Q: What is the target, and where does the binder sit?

A: It is a nitrogen regulatory protein from Gammaproteobacteria. A 70-residue minibinder lays its third helix across a site of helices, loops and a strand, with a hydrophobic centre and polar edges. All structures and outcomes here are computed rather than measured, so real binding may differ.

Q: The target sequence is: MTLEALLSPRLSLCNLAGSSKKKLLLNIAQAIAEQYPQLDSDTVFNQLIARERLGSTGIGEGVAIPHCRLPGCEHPIGVLCTTEPAVDFDAADRQPVDLLFALLVPEDSEQEHLDTLAQIAGLFSDSRVREKLRAAESGDELYGLAIDSAAAA

The starting binder is: MTARERILRAARRLYRAARRELRGDPGAVRQIEDMYDRLLAQEELEQLDMAAIQLRFMVKLIRRAYAARQ

Modelled complex:
């Protein structure tokens, strides 16, 4: 699975609204349901929240990788977003989060999603990538920068 | 080998190497030790995997900061 395959212009969300972890995850869930009408936004939100309760997905340096197994999900779905301002996410380094890559996977996914999460974290481990994505001013720009960064990796 | 065993082995190798490399920075060593202890406490695979991702991410950042000060 390549990171490019997870990304789409419609699910690259610059300056996503939300002043809290819950609100951000709700807005991510709504964006997913708009692109995939067969997926219920309440179900997506509840699954993301349920996973987050087991332990924060904030990995440091303003980055979080919210994720969940999702009923009705037939292939992995990625959502890349930035926020302004950064939001408290209980991250490992206690910094607020302004870069998120959400990952939804089919319920029967096991080893694939572990490797995919590691690949996503790897992308964000380069400070130049993080700063380019933070500087994006539109969803289309955010998407293009992410594709270029994933290809160069 | 199981996914759990692979994750634990990789984390142990990373922890040992990072601790040796950063021994001149006791604060960095304590941070990595705390993360490794939390990783070892995870009983479920998905939580263990996220803890391993968090450890790898943090070690990479600390190594870069340490190298830049040399």
């Amino acid at each position: 699975m390549t990171l490019e395959a997870l990304l789409s212009p419609r699910l690259s969300l610059c300056n996503l609204a939300g002043s809290s972890k819950k609100k951000l995850l709700l807005n991510i869930a709504q964006a997913i349901a708009e692109q995939y009408p067969q997926l219920d936004s309440d179900t997506v939100f509840n699954q993301l929240i349920a996973r987050e309760r087991l332990g924060s997905t904030g990995i440091g340096e303003g980055v979080a990788i919210p994720h969940c197994r999702l009923p009705g999900c037939e292939h992995p779905i990625g959502v890349l977003c930035t926020t302004e301002p950064a939001v408290d996410f209980d991250a490992a380094d206690r910094q607020p989060v302004d870069l998120l890559f959400a990952l939804l996977v089919p319920e029967d996914s096991e080893q694939e999603h572990l490797d995919t999460l590691a690949q996503i974290a790897g992308l964000f481990s380069d400070s130049r990538v993080r700063e380019k994505l933070r500087a994006a001013e539109s969803g289309d720009e955010l998407y293009g920068l992410a594709i270029d960064s994933a290809a160069a990796a | 080998m199981t996914a759990r065993e692979r994750i634990l082995r990789a984390a142990r190798r990373l922890y040992r190497a990072a601790r040796r490399e950063l021994r001149g920075d006791p604060g960095a060593v304590r941070q990595i030790e705390d993360m490794y202890d939390r990783l070892l406490a995870q009983e479920e695979l998905e939580q263990l995997d996220m803890a391993a991702i968090q450890l790898r991410f943090m070690v990479k950042l600390i190594r870069r900061a340490y190298a830049a000060r040399q």

With that as the parent sequence, what do the binder mutations E46->D and M50->I do?

A: The modelled interface deteriorates. In the parent's third helix, E46 forms a salt bridge with target R69 and a hydrogen bond with target H113, while M50 rests against target T57. Aspartate may be too short for those partners, but the variant has no reliable pose, and neither mutation is isolated.

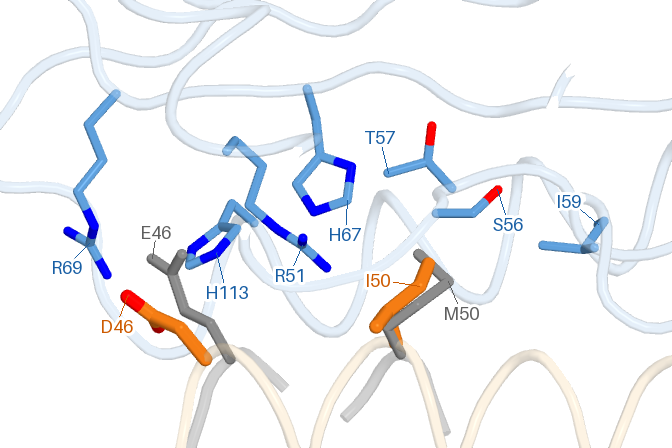
E46->D and M50->I near target T57, R69 and H113, with old side chains gray, new ones orange and target residues blue. Throughout, dashed lines are the polar contacts of just the one model drawn; the description keeps to bonds found in a majority of the models.

Q: What about E46->Q with F57->D?

A: This variant comes out behind in the prediction. Binder F57 normally lies against target I59, G60, E61, F124 and S125. The new placement is uncertain, but aspartate probably suits that partly hydrophobic patch poorly, and glutamine lacks the charge to pair with target R69.

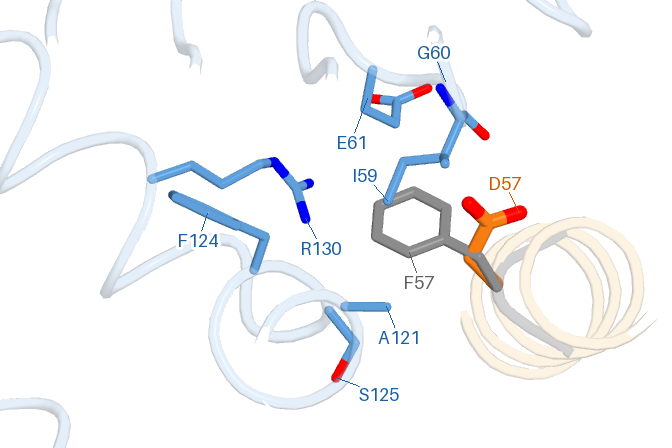
F57->D, laid onto the parent's pose, with target I59, E61 and F124.

Q: And T2->S with Q47->R?

A: The modelled interaction gets weaker. Binder T2, in a loop, has no steady target contact, whereas Q47 touches target L54 and hydrogen-bonds to its backbone. Arginine may fit there less well, though without a dependable pose the cause stays open.

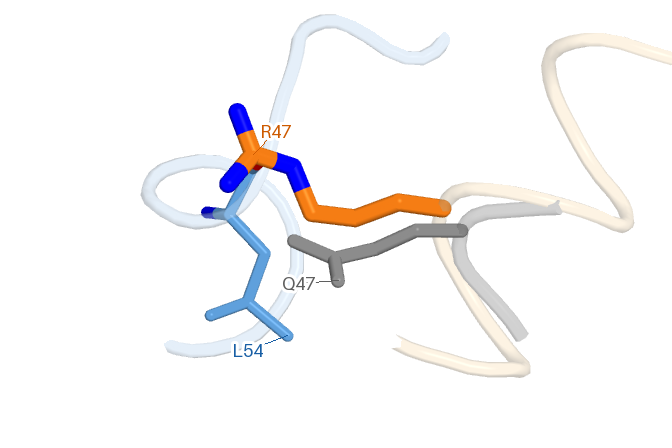
Q47->R beside target L54.

Q: How does L61->R fare?

A: It is predicted to boost binding. The leucine, on the third helix, leans on target E61. Arginine instead reaches target D93 and Q95, making a salt bridge with D93, and binder I53 gains contact with target I59. A polar residue plausibly suits this acidic edge better. This variant becomes the parent sequence.

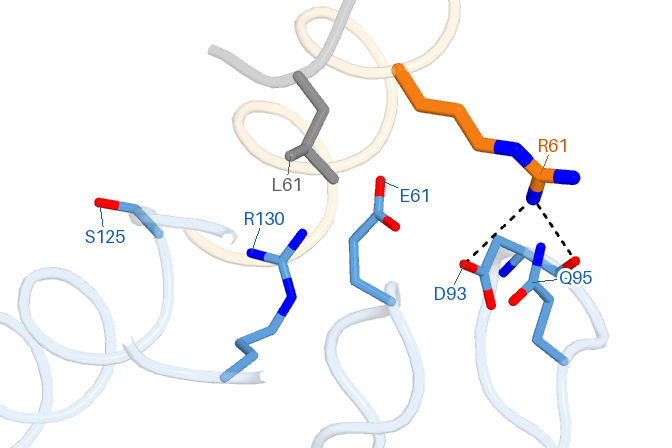
L61->R with target E61, D93 and Q95.

Q: What happens with F57->L?

A: The modelled interface deteriorates. Phenylalanine spans the target's I59 to E61 loop and the helix bearing F124 and S125, but leucine reaches only I59. Binder M58 gains a contact, while M50 and I53 lose some packing. Hydrophobicity alone seems insufficient without the broad ring.

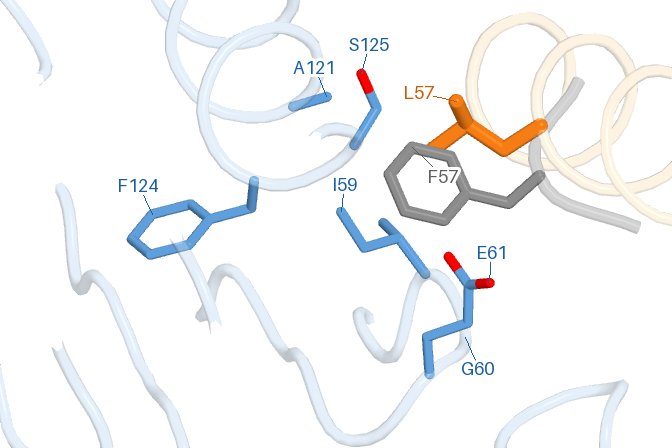
F57->L with target I59, F124 and S125.

Q: And F57->L together with R61->Q?

A: The pair falls far behind in the prediction. Besides removing the ring, it takes away the charge that pairs with target D93, and no trustworthy pose emerges. The drop exceeds that of F57->L alone, suggesting that glutamine adds a cost in this background.

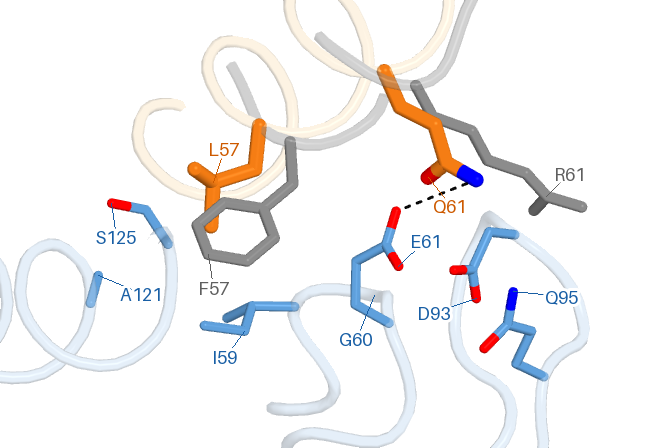
F57->L and R61->Q with target I59, D93 and Q95.

Q: What do A3->I and E46->V do?

A: They are predicted to diminish binding. Position 3, on the binder's first helix, moves from target Q111 to E110. Valine at 46 touches target R51 and L54 instead of bonding to R69 and H113, and binder R61 loses its salt bridge. Those lost polar links are a likely cause, though the mutations aren't separated.

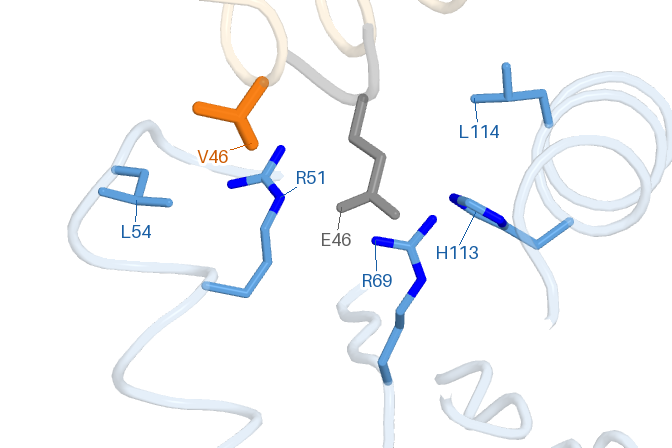
E46->V with target R51, L54, R69 and H113.

Q: How about A3->V with I53->M?

A: The modelled interaction weakens. Valine keeps alanine's contact with target Q111. Methionine still meets target L117 and A121 but misses I59, so branched isoleucine may fill this hydrophobic spot better, although valine could share the blame.

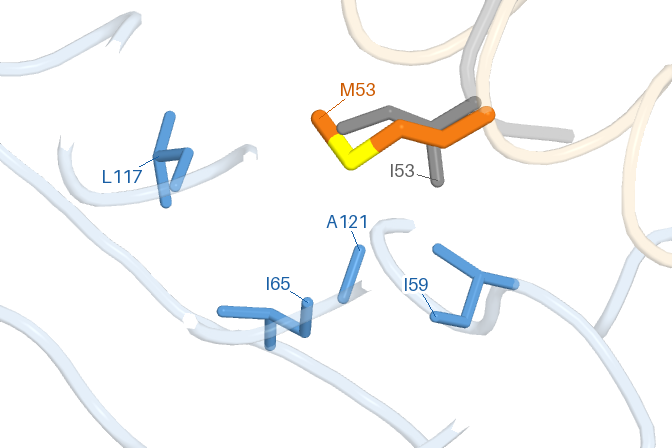
I53->M with target I59, L117 and A121.

Q: And M50->Q with F57->V?

A: The modelled interface deteriorates sharply. In the parent sequence, M50 covers target T57 and I59, and F57 also touches I59. The variant cannot be placed with confidence, but making one residue polar and the other small probably strips packing from the centre of the site.

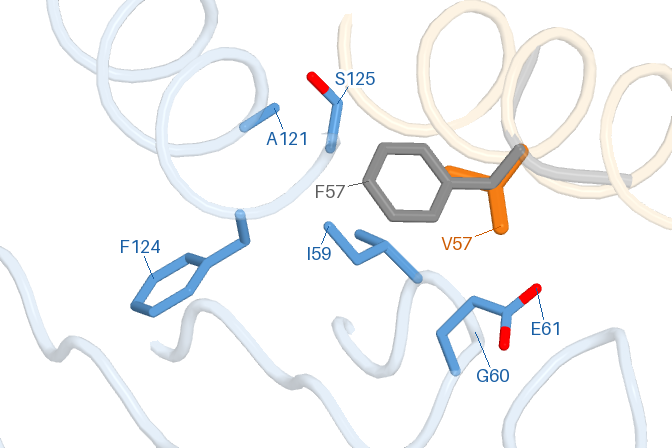
F57->V, laid onto the parent's pose, with target I59, A121 and F124.

Q: What comes of D37->R and E44->G?

A: The variant comes out ahead in the prediction. Position 37 is on the binder's second helix and 44 in the following loop. Neither steadily touches the target before or after, so contacts don't explain the gain. A less negative binder or a more flexible loop might contribute. Both mutations join the parent sequence.

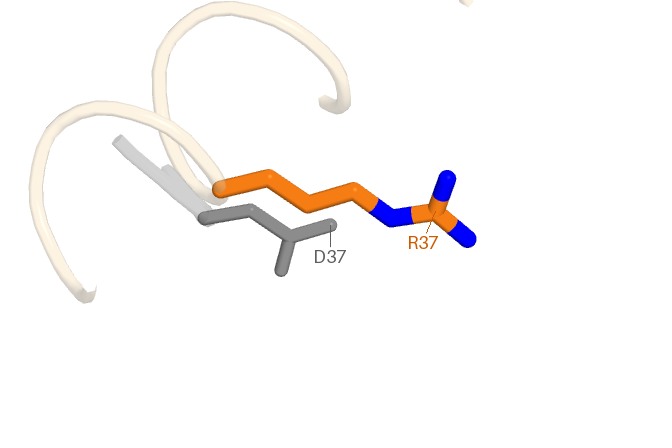
D37->R, with no target residue close enough to draw.

Q: What about F57->S with K60->Q?

A: The modelled interaction gets much weaker. The parent's F57 nestles against target residues including I59, A121 and F124, and its K60 hydrogen-bonds to the side chain and backbone of target S125. No reliable pose remains. Serine presumably cannot replace the ring, and glutamine may not reproduce lysine's bonds.

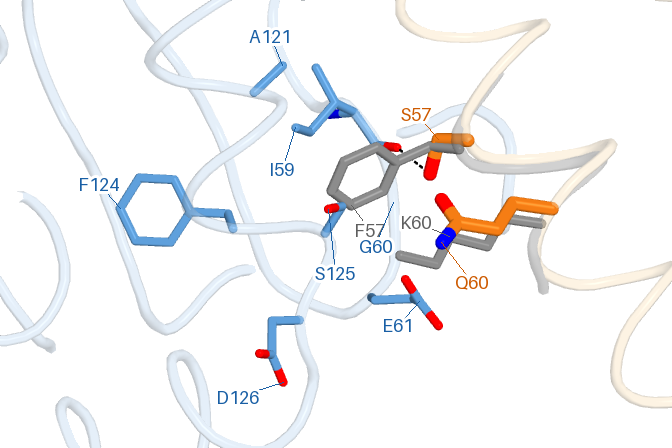
F57->S and K60->Q with target I59, F124 and S125.

Q: And K60->H by itself?

A: It is predicted to diminish binding. Histidine only grazes target G122 and S125, probably lacking the reach for lysine's hydrogen bonds. Farther along the helix, binder E46 also loses its bonds to target R69 and H113.

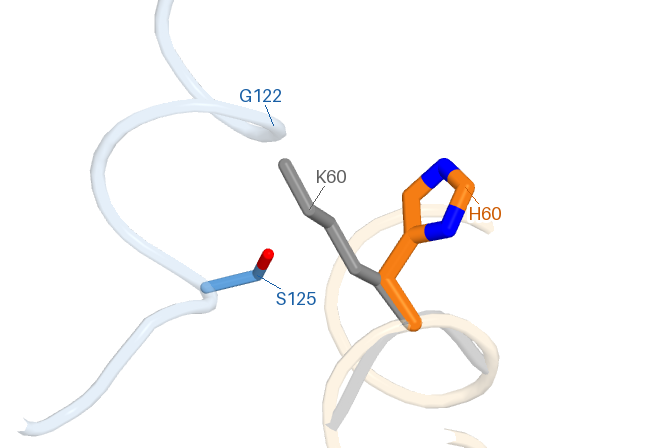
K60->H, with the parent laid onto the new pose, near target G122 and S125.

Q: What does G24->D do?

A: The prediction is essentially unchanged. This binder loop position makes no steady target contact with either residue. Binder R64 loses a salt bridge with target E61 at no evident cost, and the parent sequence keeps glycine.

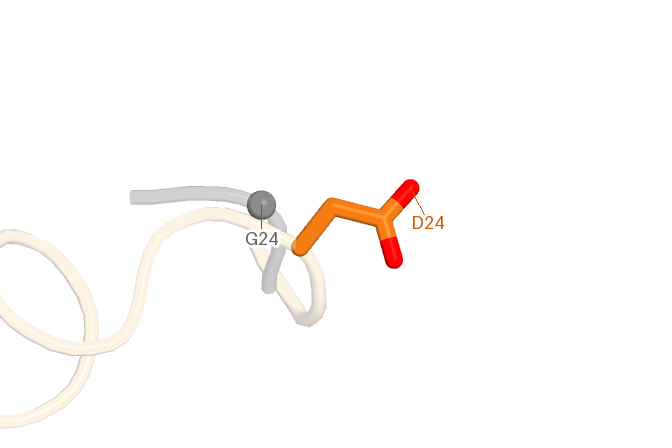
G24->D, with no target residue near enough to show.

Q: How do Q47->D and K60->H fare together?

A: They land far behind in the prediction. The parent's Q47 rests on target L54 and its K60 bonds to target S125, while the variant's pose is unresolved. Histidine alone costs less, so a short, charged aspartate beside that leucine seems to add a penalty.

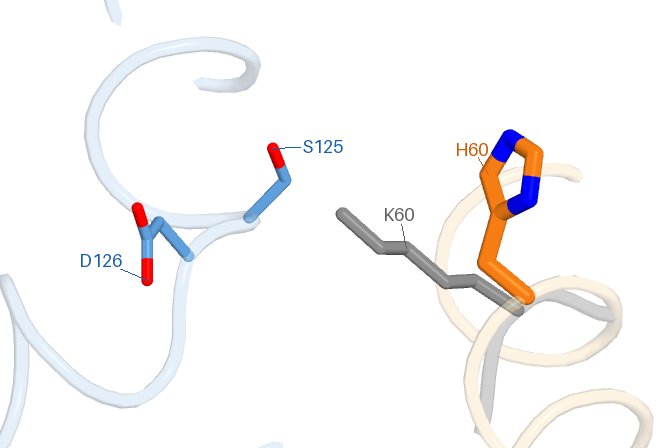
K60->H, laid onto the parent's pose, with target S125 and D126.

Q: What about E46->L with Q54->I?

A: The modelled interface deteriorates greatly. Leucine gives up target R69 and H113 for E110 and L117. Binder Q54 hydrogen-bonds to the backbone of target S56 and G58, which isoleucine's side chain cannot do, and only its contact with target I59 survives. Binder M50 and I53 also slip off I59. Nonpolar packing apparently fails to replace these polar anchors.

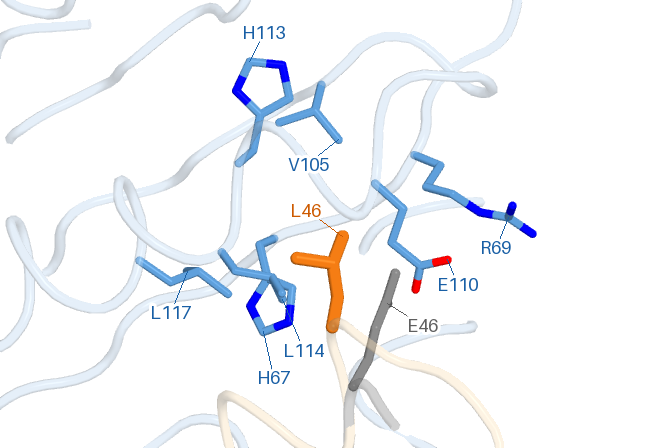
E46->L with target R69, E110, H113 and L117.

Q: And L45->S with E46->D?

A: The modelled interaction becomes weaker. Binder L45 lies against target Q111 and L114, whereas serine holds no steady contact. Aspartate sits by target R51 and L54 instead of R69 and H113, and the whole binder shifts. Keeping the charge at 46 may not suffice, though losing leucine could matter too.

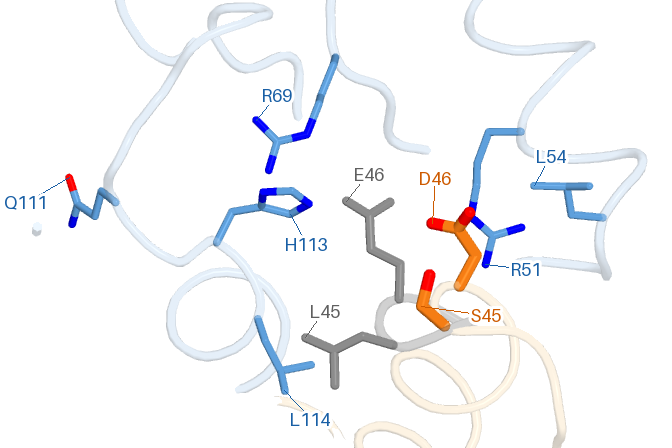
L45->S and E46->D with target R51, R69, H113 and L114.

Q: What happens with M58->E?

A: It comes out behind in the prediction. Methionine touches target D93, but glutamate finds no lasting partner, perhaps because the two acids repel. Binder E46 also loses target H113 while gaining a salt bridge with target R51.

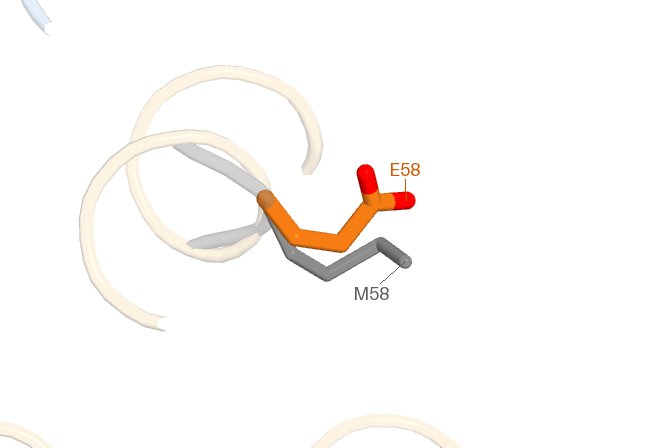
M58->E, with the parent laid onto the new pose and no target residue close enough to draw.

Q: How about D49->Q with R61->S?

A: The modelled interface improves. Glutamine keeps aspartate's packing against target L114 and adds a hydrogen bond to its backbone. Binder R61, which in this parent forms a salt bridge with target E61, gives way to a serine that hydrogen-bonds to the same residue. Binder M58 gains target A92, while binder M50 and Q54 lose some packing. The added backbone bond may help, but neither mutation can take sole credit. Both are kept.

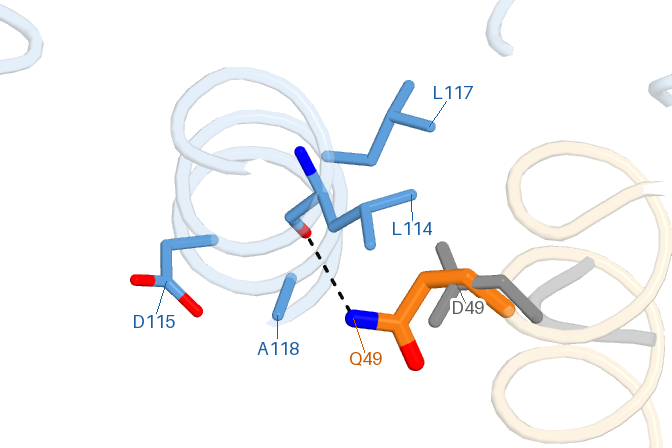
D49->Q with target L114, D115, L117 and A118.

Q: Which design ranks best overall?

A: The one carrying D37->R, E44->G, D49->Q and L61->S relative to the start. It comes out far ahead of the starting binder in the prediction, with a confidently modelled interface.

Its sequence is: MTARERILRAARRLYRAARRELRGDPGAVRQIEDMYRRLLAQEGLEQLQMAAIQLRFMVKSIRRAYAARQ

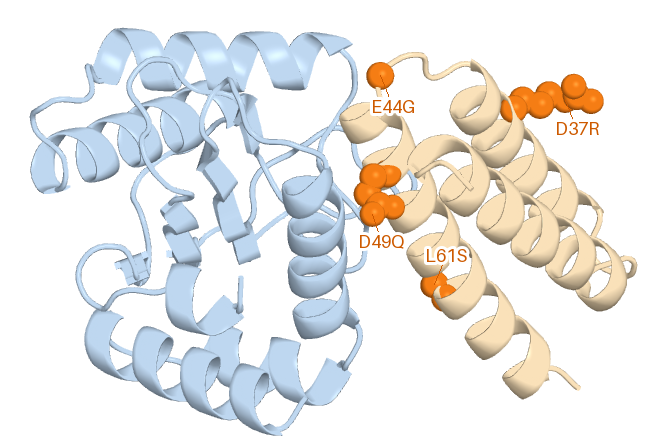
The final complex, with the target pale blue, the binder pale orange and side chains that differ from the start as orange spheres.

Q: What does this target want from a binder?

A: The predictions favor a helix with a hydrophobic middle: aromatic F57 against target I59, A121 and F124, and branched I53 against target I59 and L117. Binder L45 and M58 extend that packing to target L114 and A92.

Around it they favor polar side chains of suitable reach: glutamate at 46 for target R69 and H113, glutamines at 49 and 54 for the target's backbone, and lysine at 60 for target S125. At binder position 61, arginine ranks above leucine, and serine does well alongside Q49. Binder R37 and G44 are favored as a pair, without a contact to explain why.

The clearest things to avoid are shrinking binder F57, histidine at 60 and glutamate at 58. Replacing binder E46, I53 or Q54 is also disfavored, though that evidence comes only from paired mutations.